Minibinder mutations against a hydrogenase maturation protease

The target is a hydrogenase maturation protease from Synechococcaceae.

Target sequence: MTTALKPLVIGIGNLQRGDDSAGYRIAAALQDELAVPCRVIASHQLMPEFAEPIATASRVLFIDSTIDPERCSRWSSPQLEPLGCLPLTKTSLSHQGTPQELLALTEALYSSRPPAWQLLIPSLHWEHGMELSPLTSTAAAMAVPLVRAWGSGHA

Starting binder: MDELEEFIEEFIEKFFEKYGIDPSPHRRFIRFLRRVVEKLPDDFDDPEELIDYLEEILRQFIEEYRQ

Predicted complex (target, then binder):
Amino acid sequence: MTTALKPLVIGIGNLQRGDDSAGYRIAAALQDELAVPCRVIASHQLMPEFAEPIATASRVLFIDSTIDPERCSRWSSPQLEPLGCLPLTKTSLSHQGTPQELLALTEALYSSRPPAWQLLIPSLHWEHGMELSPLTSTAAAMAVPLVRAWGSGHA
Amino acid sequence: MDELEEFIEEFIEKFFEKYGIDPSPHRRFIRFLRRVVEKLPDDFDDPEELIDYLEEILRQFIEEYRQ
């Protein structure tokens, strides 16, 4: 009997930059609660070697923060957003700053294109320290059960 | 392809020695470098572009390692 591919959660954030740490914190909390059958990566930034675990995932979720004024001012609840396909370019080979660029690299190296999702947590500012703003703290708390359900195959 | 495989193994060894970094916790990164050489040489116009790409990837790795 072969082992089925597992979902992958990648949480991105800098623990020293307040609200910018939210994606990292969500992933790290899920990592500690290993009741959900998914793989978890918590990191300060997207790294090109993440292409390998992405290539072997049944689906992948990228969790990051956003300072986009439209998203932050109108935020009401966490939103899982499907990520579309982008072609590989020389820029994508040199820069893995976005999930789409990393997905393109993954396809180039491994011929693998798992379904991909993004969850953006609102970030008001990146003050030094470990504290989250009330908006970001609330958004992160609401996101945890959604990410857990996504990782377990529940919508 | 044996020449590229020898090149990448020497490249990896010299890199970790140069920066004094223990390679054992970085096996995923090392596999990634090998995979690039295996799968992407035809995506580059010449060998110097492939080397430039590898050097950029190493620079990004060092930036993350130092954080």

All structures here are computed models, and the binding outcomes are predictions drawn from them rather than measurements.

The first candidate carries F29H, R35L, K39L and E64D, and its predicted interaction with the target suffers badly. In the starting binder, Arg35 hydrogen-bonds to the backbone of target Leu109, and Glu64 to target His44 and Gln45. A leucine side chain cannot hydrogen-bond and aspartate may be too short, but the variant cannot be placed reliably enough to check. The start remains the working design.

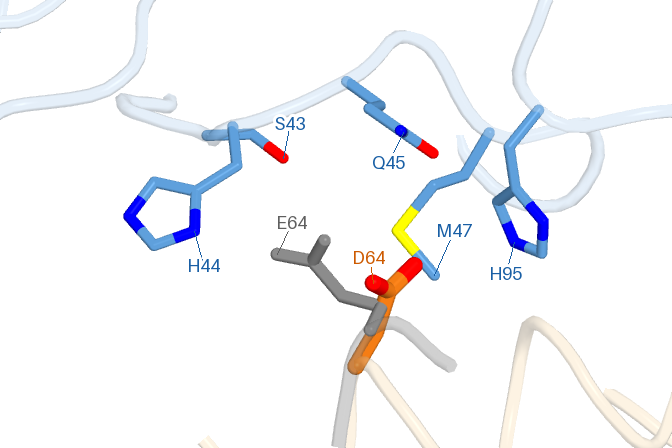
E64D near target His44, Gln45 and Met47, with the old side chain gray, the new one orange and target residues blue. Dashes in these pictures mark polar contacts in a single prediction; a bond that most other predictions lack is treated as absent in the text.

With D43Y and Q60M, the binder is predicted to associate more readily. Asp43 only grazed target Lys90, whereas Tyr43 rests on target Leu88 and Leu93. Met60 settles against target Met47 and Pro48, which glutamine hardly reached. Covering these nonpolar patches probably helps, though neither mutation is isolated. Both enter the working design.

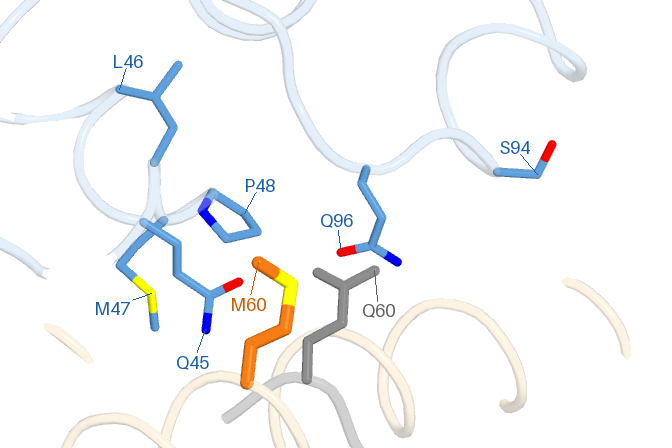
Q60M beside target Met47, Pro48 and Gln96.

A candidate with Y43H and I57V is expected to come out about level with the working design. His43 keeps target Leu88 but gives up Leu93, while Val57 meets target Pro48 as isoleucine did. The smaller side chains seem adequate, but neither is carried forward.

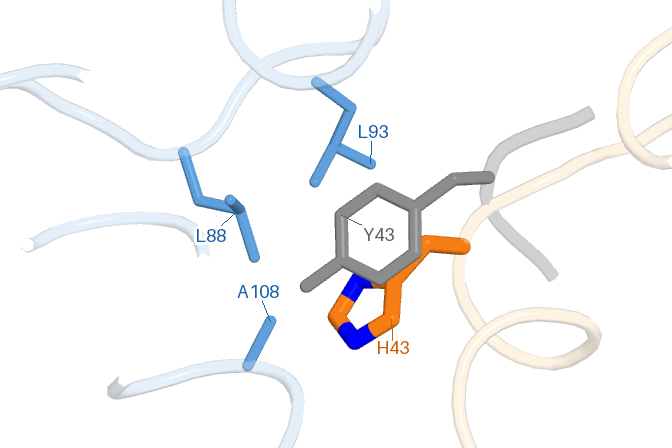
Y43H with target Leu88, Leu93 and Ala108.

In the E6R, F7E, E56M and F61H variant, the modeled bond with the target is stronger. Phe61 merely brushed target Met47 and Glu49, while His61 hydrogen-bonds to that glutamate. Met56 lightly touches target Leu93, Ser94 and His95, where Glu56 had no lasting contact. Either change could contribute, as could indirect effects from binder positions 6 and 7, outside the interface. All four join the working design.

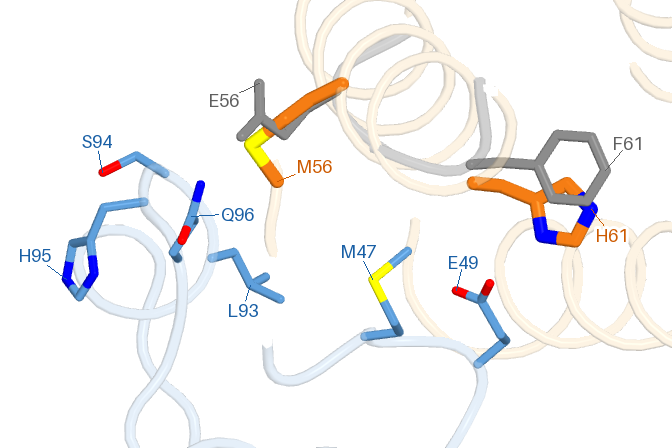
F61H and E56M near target Met47, Glu49, Leu93 and His95.

The predicted interaction suffers heavily with F32M, L40P, D45R and E64Q, which are dropped. No dependable complex emerges, so the reasons are conjecture. Proline may distort the second helix where Leu40 met target Leu109, and Arg45 replaces a salt bridge to target Lys90 with a like charge.

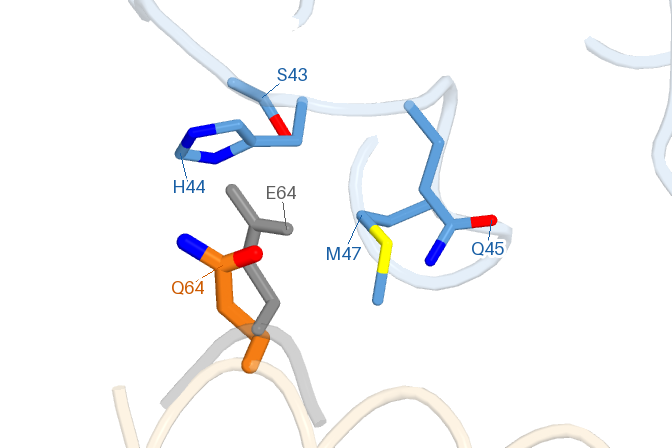
E64Q, overlaid on the earlier design's pose, near target Ser43, His44 and Met47.

Given D2S, R27P, F29Y and Q67R, the binder is expected to associate less readily, and the working design stands. Arg67 lies against target His44 without glutamine's hydrogen bond, and Tyr29 still meets target Glu49. Binder positions 2 and 27 make no stable contact, but a proline at 27 could unsettle the second helix.

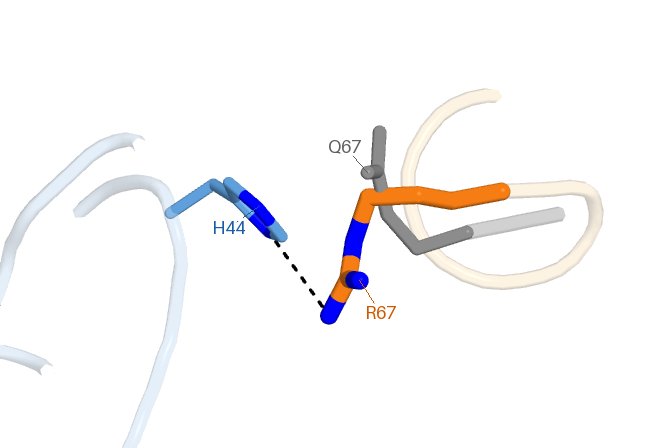
Q67R beside target His44.

M1P with Q67R is predicted to finish level with the working design and is not kept. Binder position 1 stays off the target, and here Arg67 both touches and hydrogen-bonds to target His44, like glutamine. Q67R alone is therefore unlikely to explain the previous loss.

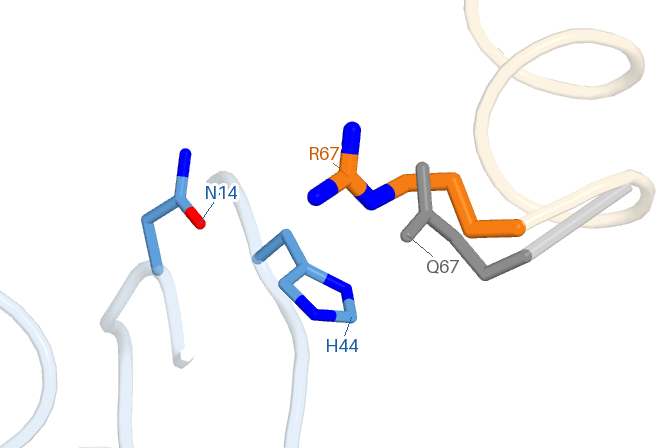
Q67R with target Asn14 and His44.

In the F29G and K39E variant, computed binding is much weaker, and both mutations are discarded. Phe29 leaned on target Glu49, which glycine scarcely reaches, while Glu39 keeps lysine's contact with target Leu109. Losing the ring, loosening the helix with glycine and reversing a charge are all plausible costs.

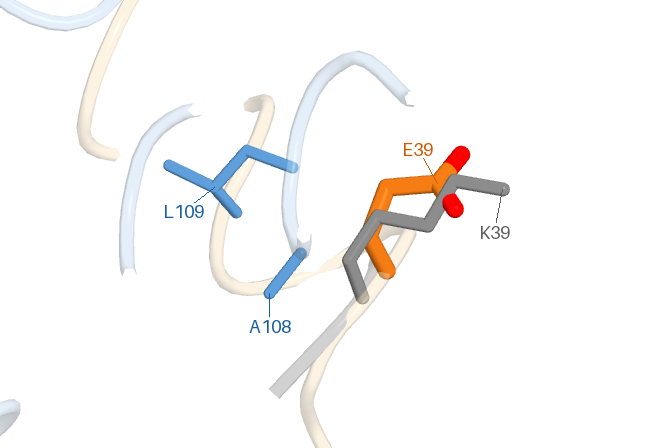
K39E near target Ala108 and Leu109.

With F32A and I57M, the modeled interaction suffers greatly, so neither is adopted. Phe32 spanned target Pro48, Glu49 and Leu109, and alanine retains only Glu49. Binder residue 57 also leaves target Pro48, moving to Ser94. Together they probably uncover nonpolar surface at the center of the site.

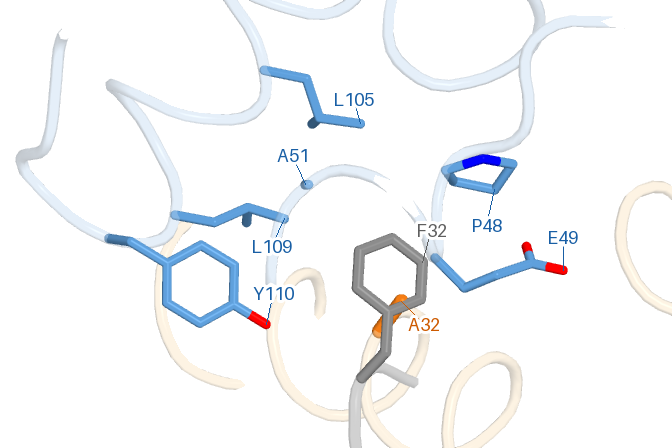
F32A among target Pro48, Glu49, Leu105 and Leu109.

The candidate with D2T, F29H, F44K and Q67R is predicted to associate far less readily and is set aside. Lys44 loses phenylalanine's contact with target Leu93, and neighboring Asp45 loses its salt bridge to target Lys90. A charged residue may suit that leucine poorly, though His29 could also be responsible, despite still touching target Glu49.

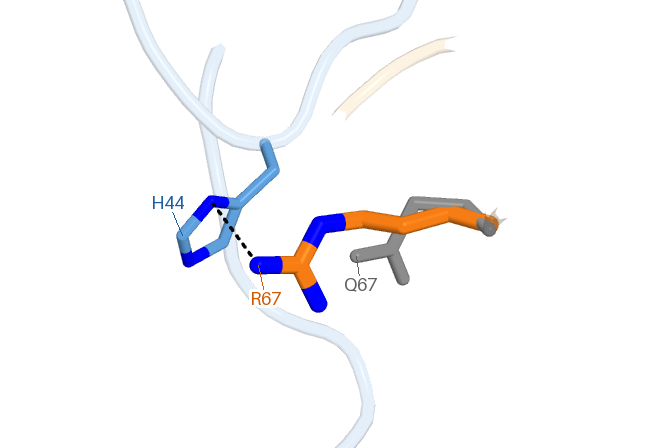
Q67R next to target His44.

Together, F32L, R35K, V36L and H61F are expected to come out even with the working design, which stays unchanged. Leu32 holds target Pro48 and Glu49 but not Leu109, which binder Leu36 and Lys35 still cover. The hydrogen bonds from Arg35 and His61 disappear, as do the contacts of binder Phe44 and Asp45. New packing by binder Arg28 and Arg31 may compensate.

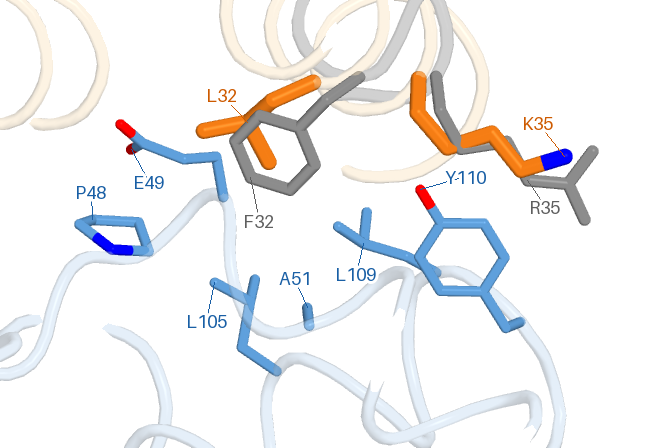
F32L and R35K near target Pro48, Glu49, Leu109 and Tyr110.

In the I51L and Q67R variant, predicted binding is about as strong as before, and neither mutation is retained. Binder position 51 stays clear of the target. Arg67 touches target His44 without a hydrogen bond, suggesting that this bond matters little.

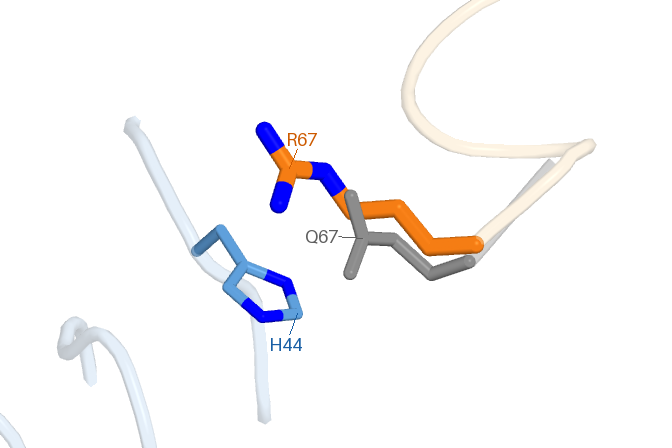
Q67R and target His44.

The computed interaction is essentially unaffected by K14R and Y19Q. Both sit on the binder's first helix, without lasting target contact before or after, which probably explains the result. The working design stays as it is.

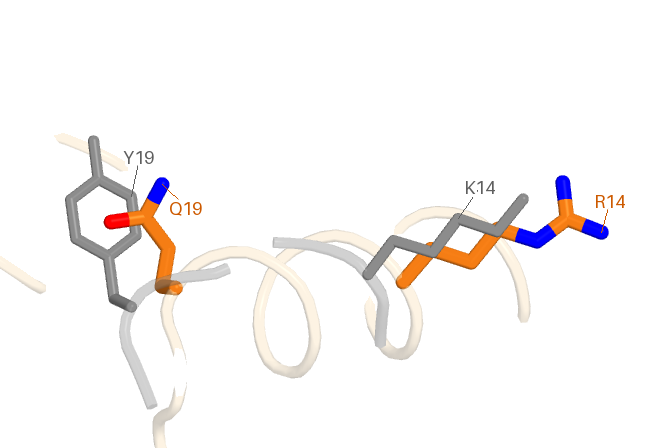
K14R and Y19Q, with no target residue near enough to draw.

With F29M and M60F, the binder is modeled as associating less readily, and both are left out. Met29 still meets target Glu49. Met60 lay across target Met47, Pro48 and Gln96, whereas Phe60 contacts Gln45 and Met47, and nearby binder Glu64 loses hydrogen bonds to target Ser43 and the His44 backbone. The rigid ring may fit less well than methionine, or Phe29 may be missed.

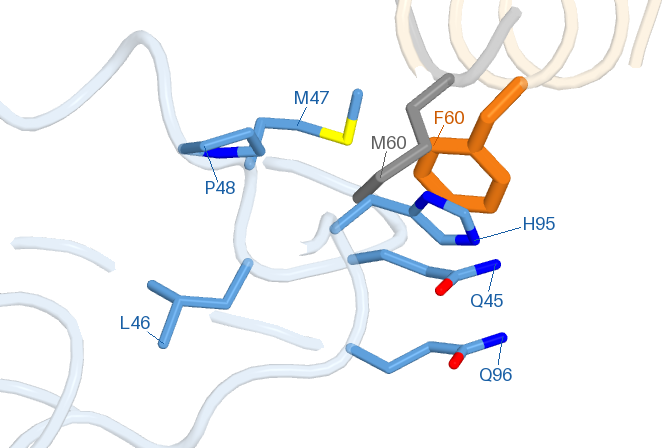
M60F among target Gln45, Met47, Pro48 and Gln96.

A candidate combining K39R, L40I, Y43H and Y53F is expected to fall behind the working design and is not taken up. Arg39 and Ile40 stay on target Leu109. His43 again loses target Leu93, while Phe53 keeps it and adds target Leu105. These modest shifts do not clearly explain the decline.

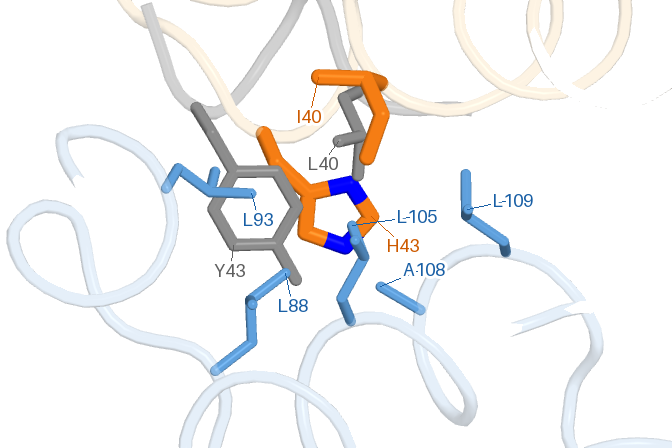
L40I and Y43H near target Leu88, Leu93 and Leu109.

In the R28E, V36S, D45E and E64G variant, the predicted bond is far weaker, so the working design holds. Gly64 gives up all of glutamate's contacts with target Ser43, His44 and Met47. Ser36 only skims target Leu109, where valine sat snugly, and Glu45 fails to keep the salt bridge to target Lys90. These losses probably add up.

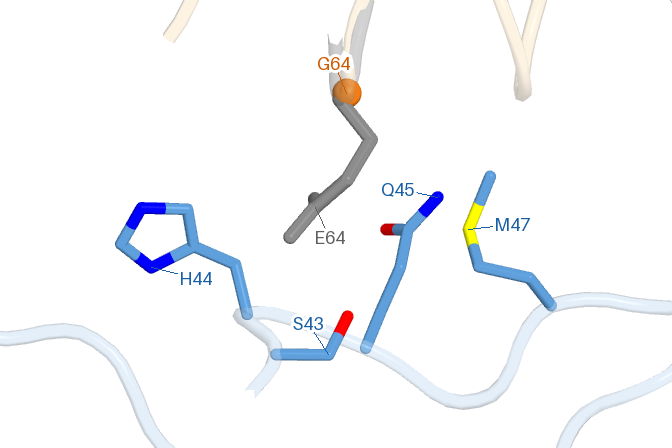
E64G with target Ser43, His44, Gln45 and Met47.

With F29L, F32Y, K39L and Y43M, the modeled interaction suffers severely, and none is kept. Each new side chain retains its predecessor's partners, while Tyr32 adds target Leu105 and Met43 adds target Thr89 and Lys90. The contacts do not account for the loss, although burying a tyrosine hydroxyl among leucines could be costly.

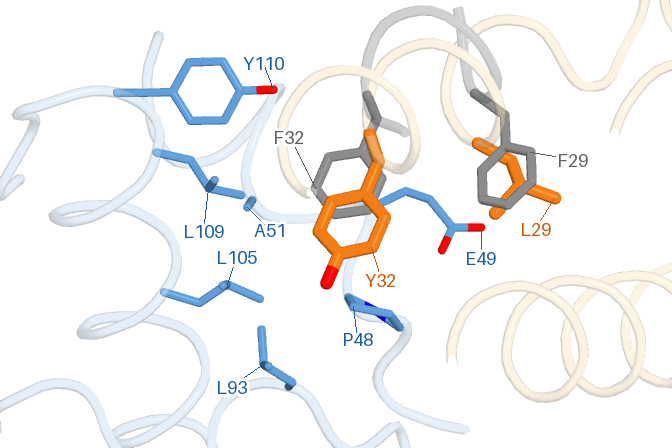
F32Y and F29L near target Pro48, Glu49, Leu105 and Leu109.

The best design overall carries E6R, F7E, D43Y, E56M, Q60M and F61H. It is predicted to bind better than the start, through a confidently modeled interface.

Final sequence: MDELEREIEEFIEKFFEKYGIDPSPHRRFIRFLRRVVEKLPDYFDDPEELIDYLEMILRMHIEEYRQ

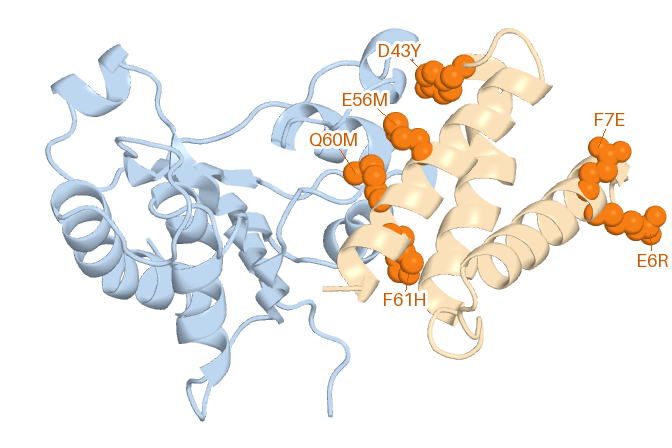
The final complex, with the target pale blue, the binder pale orange and side chains that differ from the start as orange spheres.

The predictions favor a binder whose second and third helices cover the target's nonpolar patches. That means a bulky hydrophobic residue at binder position 32 (phenylalanine, or leucine in one combination) over target Pro48, aliphatic residues at 36 and 40 against target Leu109, aromatics at 43 and 44 by target Leu88 and Leu93, and methionine at 60 on target Met47. Binder Phe29 is worth keeping, since every candidate replacing it does worse, though always alongside other mutations.

Among polar contacts, the predictions favor binder Glu64 facing target Ser43 and His44. The bonds from binder Asp45 to target Lys90 and from binder His61 to target Glu49 suit the site but appear dispensable in some combinations, and binder position 67 accepts glutamine or arginine. Changes to avoid, all inferred from combined mutations, are proline or glycine in the contacting helices, alanine at 32, and positive charge at binder positions 44 and 45.